The target is a DUF3572 family protein from the bacterium Labrys.

Target sequence: MSVRLPQNFSPAAARTALDVLGAEIRVEKAASLERAGEAAGRAMAALHAASPDDPDRPRLLGDAADAVYGYFIQRELMGMASHGGVIRELRIPPEVLVRLGVRR

The binder is an antibody Fv, starting from: VH: QVQLVQSGAEVKKPGASVKVSCKGSGYTFKLYFVHWVRQAPGQRLEWIGEIFPLDSDTYYNQKFKGRVTLTVDISASTAYMELSSLRSEDTAVYYCARGSLLRGGNWALDVWGQGTLVTVSS VL: DVVMTQSPLSLPVTPGEPASISCRSSQSLLDKRGLNNLNWYLQKPGQSPQLLIYGASNRFSGVPDRFSGSGSGTDFTLKISRVEAEDVGVYYCMQVFQLPLTFGQGTKVEIK

The site spans helix and loop from target S82 to L97, with two arginines (R88, R91), exposed backbone around G84, and nonpolar I87, P93, P94 and L97. Antibody residues are always marked heavy or light, and are numbered sequentially along each chain. Every structure and binding outcome here is computed rather than measured.

Each design modifies the baseline, the best one so far, which is initially the starting antibody.

Q: Is heavy V34I with light V96T a gain-of-affinity combination?

A: Yes, predicted affinity improves greatly. Neither position, in CDR-H1 and CDR-L3 respectively, steadily touches the target before or after, and heavy F52 even loses its contact with target G84. The contacts don't explain the gain, though the changes might help shape the loops. Both enter the baseline.

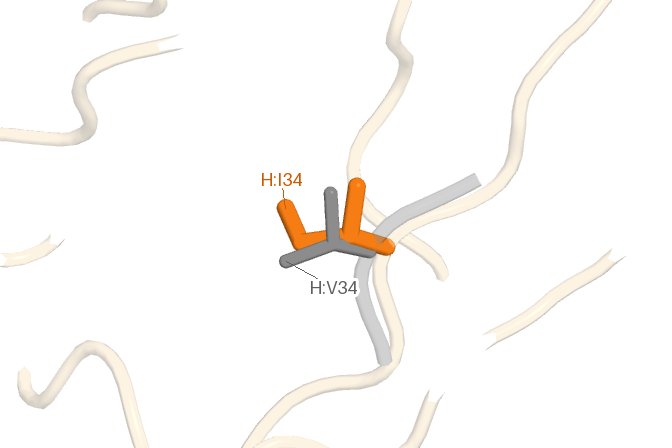
Heavy V34I, old side chain gray and new orange, with no target residue (blue in close-ups) near enough to draw. Dashes in these pictures mark polar contacts in a single prediction; only those that persist from model to model count as bonds in the text.

Q: With heavy F52M/D57Q, is binding tightened or loosened?

A: Loosened considerably, by the look of the prediction. In the baseline's CDR-H2, heavy F52 rests against target I87 and L97, while heavy D57 hydrogen-bonds to target S82 and the backbone of G84 and G85. The variant cannot be placed reliably, perhaps because flexible side chains replace a flat ring and a short hydrogen-bond acceptor.

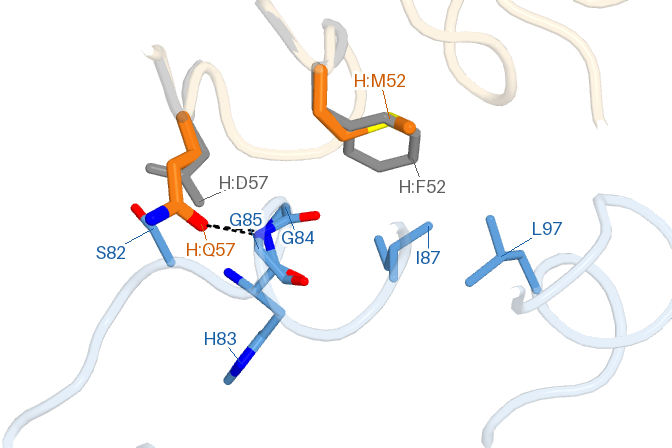
Heavy F52M/D57Q beside target S82, G84, G85, I87 and L97.

Q: True or false: heavy S56A/N106L with light R33N would outperform the baseline.

A: True, it is predicted to bind better. Light R33, in CDR-L1, touches target H48 but puts a positive charge near target R91, whereas the neutral asparagine just grazes R91. Neither new heavy side chain makes steady contact, although heavy L101 now reaches target I92. Less repulsion is a plausible reason, but no change is tested alone. All three carry forward.

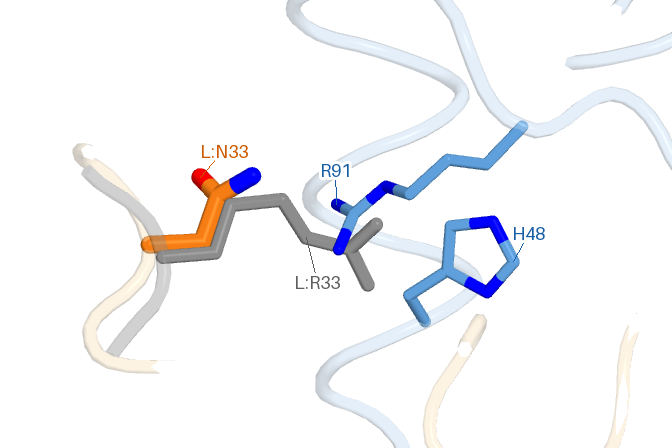
Light R33N beside target H48 and R91.

Q: Does heavy L31Y/W107Q with light L99E retain, exceed or fall short of baseline binding?

A: It is predicted to fall far short, with no dependable binding geometry. In the baseline, heavy L31 lies against target P94 and L97, heavy W107 and light L99 press on target R88, and the tryptophan also hydrogen-bonds to that arginine's backbone. More polar replacements may spoil this packing, even with a glutamate that could attract arginine.

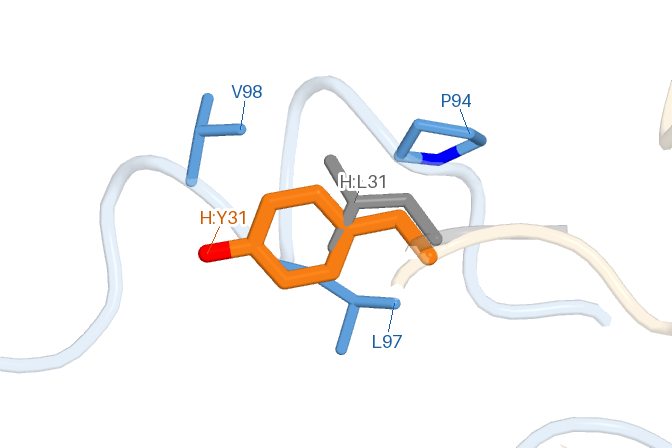
Heavy L31Y near target P94, L97 and V98.

Q: Does heavy T28I/A108G with light Q98T impair binding?

A: Yes, modelled binding is severely impaired, and no convincing complex emerges. None of the original residues, in CDR-H1, CDR-H3 and CDR-L3, steadily touches the target, so contacts offer no explanation. Altered loop shape or flexibility is one possibility.

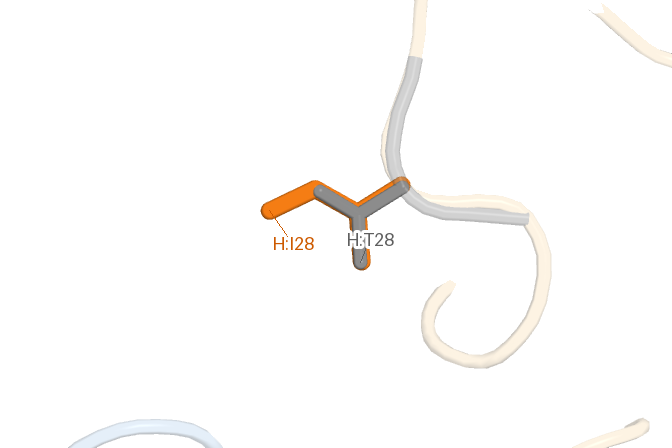
Heavy T28I laid onto the earlier design's pose, with no target residue close enough to show.

Q: Is heavy L31V/F33I a gain-of-affinity pair?

A: No, it sharply reduces predicted affinity and leaves the antibody's placement uncertain. In the baseline's CDR-H1, the leucine covers target P94 and L97, and the phenylalanine spans target G84, I87 and R88. Smaller side chains that branch near the backbone may fit that surface poorly.

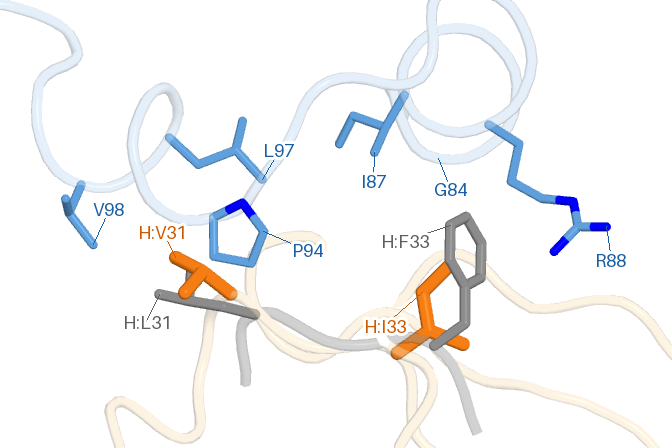
Heavy L31V/F33I facing target G84, I87, R88, P94 and L97.

Q: With heavy L31V/E50D, does binding tighten or loosen?

A: It loosens greatly in the model. The valine keeps target P94 and L97 and adds V98, so more contacts need not mean a better design. In CDR-H2, the aspartate preserves the salt bridge to target R88 but loses the glutamate's packing, possibly through shorter reach. Heavy D57 also loses its bond to target G85, and heavy L101 its contact with target I92.

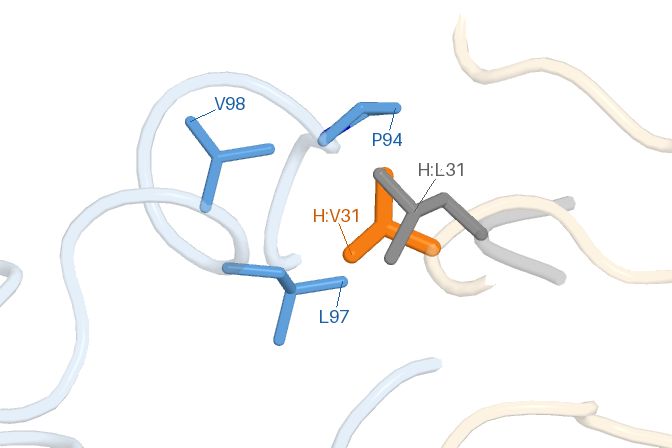
Heavy L31V near target P94, L97 and V98.

Q: True or false: heavy G99A/L106Q would bind better than the baseline.

A: True, according to the prediction. Both changes sit in CDR-H3. Heavy position 99 still has no steady target contact, while the glutamine brushes target R91, which hardly explains the gain. Alanine might stiffen the loop, and glutamine might suit a polar edge better than leucine. Both join the baseline.

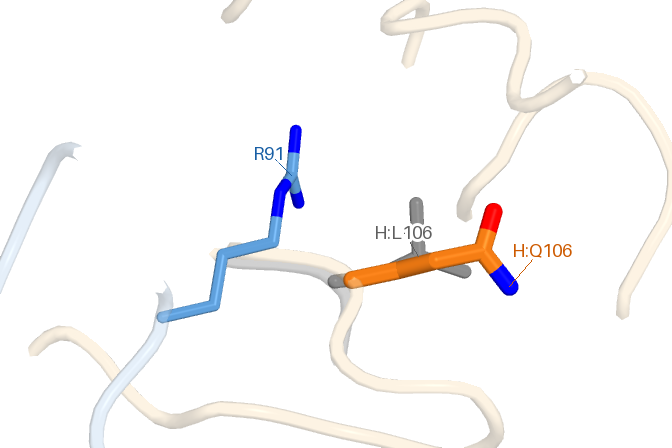
Heavy L106Q beside target R91.

Q: Does heavy F52E/D57H retain, exceed or fall short of baseline binding?

A: Its computed binding falls far short. The phenylalanine's packing against target G84, I87 and L97 gives way to glancing contacts from glutamate. Histidine keeps the hydrogen bond to target S82 but loses those to the G84 and G85 backbone. Charge probably suits the nonpolar patch poorly, and histidine seems a weak substitute for a carboxylate facing backbone NH groups.

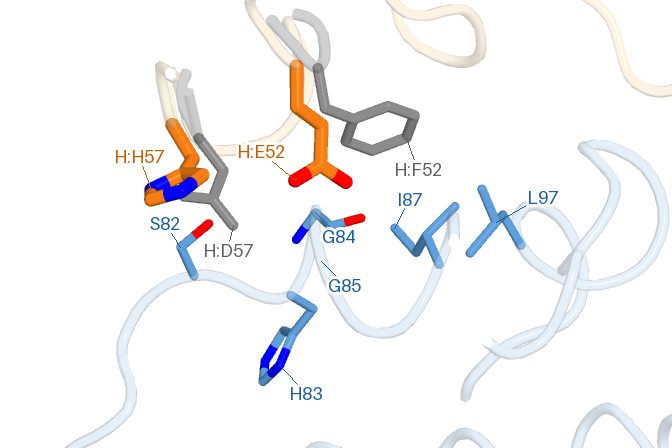
Heavy F52E/D57H with target S82, G84, G85, I87 and L97.

Q: Does heavy F33W/D55E impair binding?

A: Yes, predicted binding is impaired. The tryptophan keeps target G84 and R88 but loses I87. In CDR-H2, the glutamate shifts its packing from target S82 to H83 and adds a bond to the G84 backbone, while target G85 switches partners from heavy D57 to heavy Y59. The larger residues may disturb an already close fit.

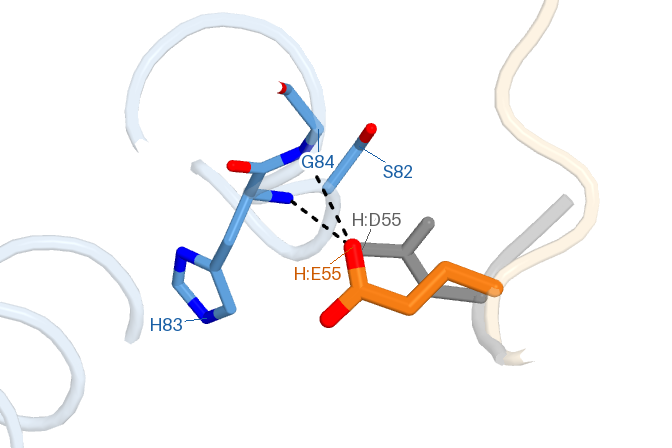
Heavy D55E beside target S82, H83 and G84.

Q: Does heavy D55Q/W107Y bring a gain in affinity?

A: No, expected affinity drops steeply. The glutamine keeps a backbone bond to target H83 and adds one to A81, but leaves S82. In CDR-H3, tyrosine still leans on target R88, yet lacks the tryptophan's backbone bond there and its contact with R91. An aromatic ring alone may not replace the indole and its NH.

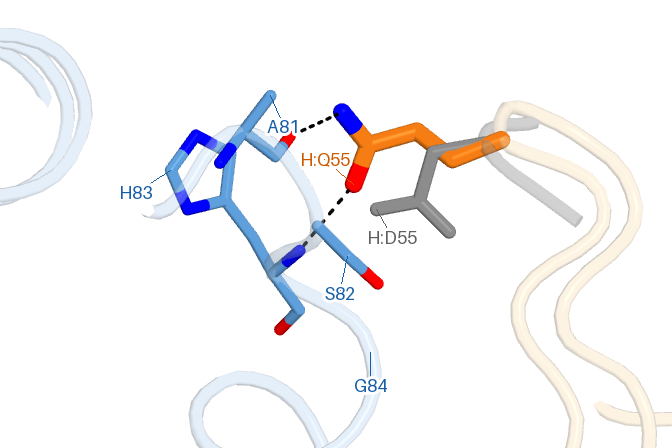
Heavy D55Q alongside target A81, S82, H83 and G84.

Q: With heavy L31M/D55L/L101F, is binding tightened or loosened?

A: Much loosened, the prediction suggests, with no trustworthy arrangement to inspect. A leucine side chain cannot reproduce heavy D55's hydrogen bond to target H83. Phenylalanine may also crowd the spot where heavy L101, in CDR-H3, meets target R91, I92 and P93, but the three effects cannot be separated.

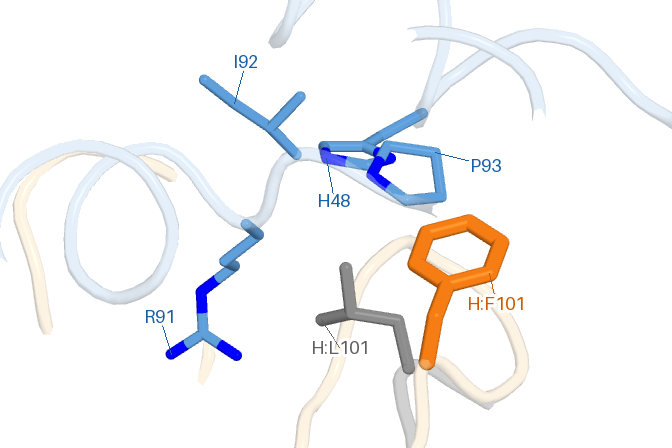
Heavy L101F among target H48, R91, I92 and P93.

Q: True or false: heavy L31I/Y59K would outperform the baseline.

A: False, it is predicted to underperform badly. Isoleucine keeps the leucine's contact with target P94 but misses L97. In CDR-H2, a tyrosine that only skims target R88 becomes a lysine, putting two positive charges close together. Lost packing and repulsion could both contribute.

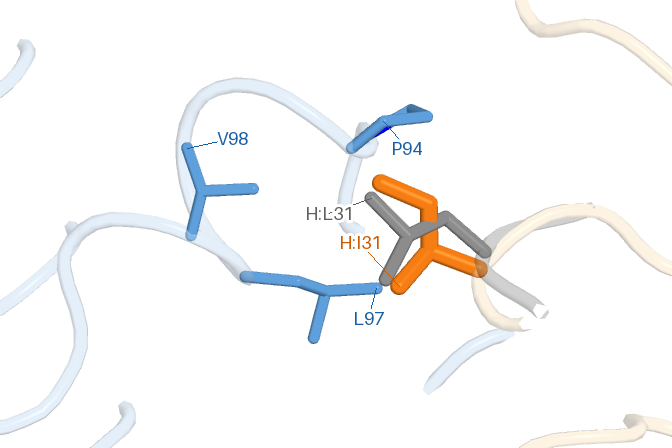
Heavy L31I near target P94, L97 and V98.

Q: Does heavy L101Y with light D31E/N33M retain, exceed or fall short of baseline binding?

A: It falls well short in the model. The tyrosine keeps the leucine's contacts and adds a bond to the target I87 backbone, the glutamate preserves the salt bridge to target R91, and the methionine makes no steady contact. However, heavy W107 loses both its packing and its hydrogen bond with target R88, so the added bulk may come at a neighbour's expense.

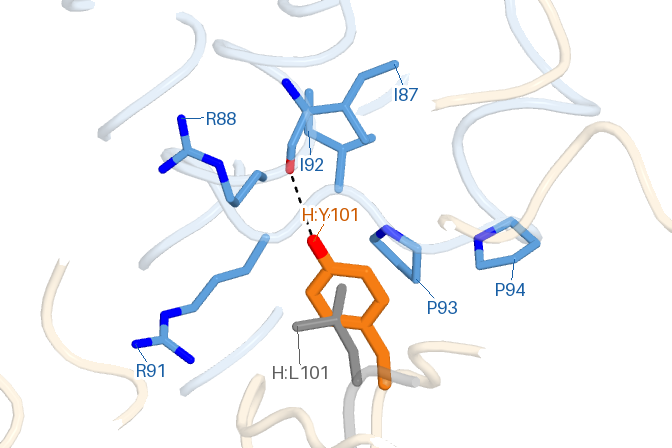
Heavy L101Y with target I87, R88, R91, I92 and P93.

Q: Does heavy D55G/Q106W with light L99Y impair binding?

A: Yes, computed binding suffers greatly. Glycine gives up the aspartate's bond to target H83 and scarcely reaches S82. The tryptophan finds no steady partner, and the tyrosine sits against target R88 as leucine does. Heavy E50, F52 and L101 each lose some packing, suggesting a wider disturbance.

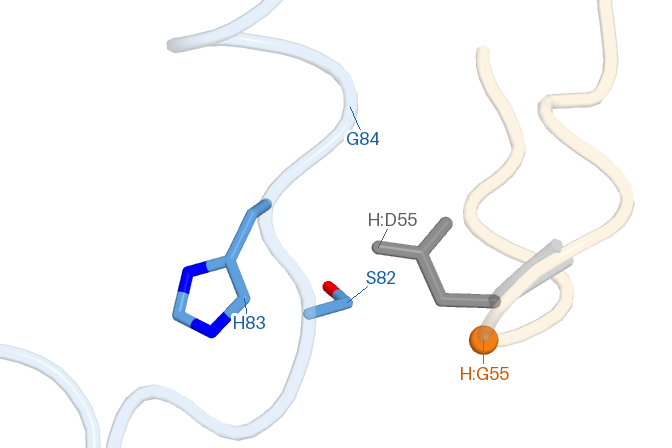
Heavy D55G beside target S82, H83 and G84.

Q: Is heavy F33I/F52W a gain-of-affinity pair?

A: No, predicted affinity is far lower. The tryptophan preserves heavy F52's contacts, but isoleucine only grazes target R88, where heavy F33 covers target G84, I87 and R88. Losing that broad ring is a likely cause, although the tryptophan's bulk could also matter.

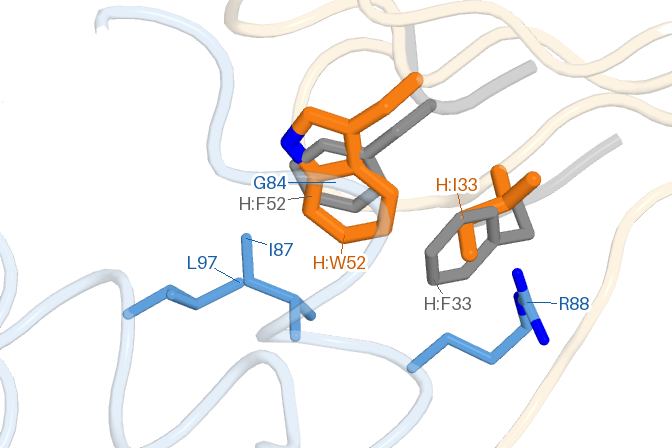
Heavy F33I/F52W facing target G84, I87, R88 and L97.

Q: With heavy Y32L/W107E, does binding tighten or loosen?

A: It is predicted to loosen drastically, and the bound orientation becomes unclear. The changes remove a CDR-H1 ring resting on target P94 and the indole lying against target R88 and R91. A negative charge near the arginines apparently cannot make up for those surfaces.

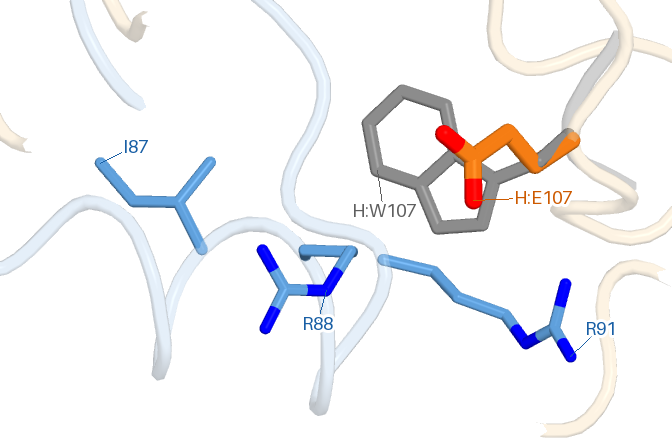
Heavy W107E near target I87, R88 and R91.

Q: True or false: heavy D55G/G105R would outperform the baseline.

A: False, its modelled binding is far weaker. In CDR-H3, arginine keeps heavy G105's backbone bond to target R91 and adds packing and a hydrogen bond with target H48. Heavy G55 again loses the bond to target H83. That loss may outweigh the new contacts, or the arginine may carry its own cost.

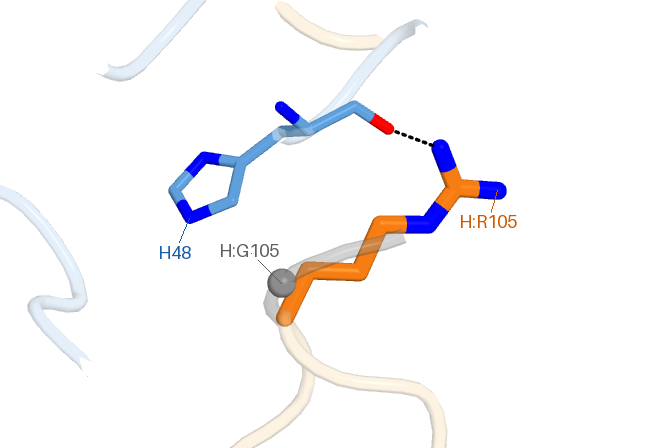
Heavy G105R beside target H48.

The best design overall carries heavy V34I/S56A/G99A/N106Q and light R33N/V96T, and is predicted to bind far better than the starting antibody.

Final sequence: VH: QVQLVQSGAEVKKPGASVKVSCKGSGYTFKLYFIHWVRQAPGQRLEWIGEIFPLDADTYYNQKFKGRVTLTVDISASTAYMELSSLRSEDTAVYYCARASLLRGGQWALDVWGQGTLVTVSS VL: DVVMTQSPLSLPVTPGEPASISCRSSQSLLDKNGLNNLNWYLQKPGQSPQLLIYGASNRFSGVPDRFSGSGSGTDFTLKISRVEAEDVGVYYCMQTFQLPLTFGQGTKVEIK

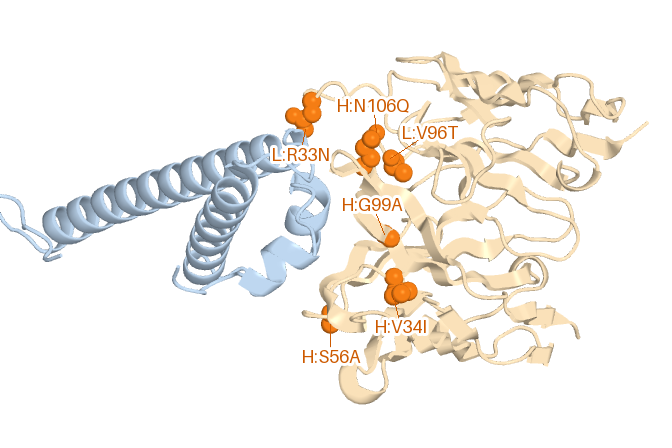
The whole final complex, target pale blue and binder pale orange, with side chains that differ from the start as orange spheres.

So what does this target want? The predictions favor both packing and complementary charge around its arginines. Target R88 takes a salt bridge from heavy E50, packing from heavy F33, heavy W107 and light L99, and a backbone bond from that tryptophan. Target R91 pairs with acidic light D31 and hydrogen-bonds to light N37 and the heavy G105 backbone.

They also favor short aspartates at heavy 55 and 57 for the target's S82 to G85 stretch. Its nonpolar surface from I87 to L97 is best served by phenylalanines at heavy 33 and 52, tyrosine at heavy 32, and leucines at heavy 31 and 101.

Since the changes come in groups, these preferences are inferences. Still, the predictions argue against resizing the core side chains, trading aromatic rings for charges, or placing positive charge near target R88 and R91. The predicted gains come from keeping that core and adjusting its edges and supporting positions, though even changes away from the contacts can be costly.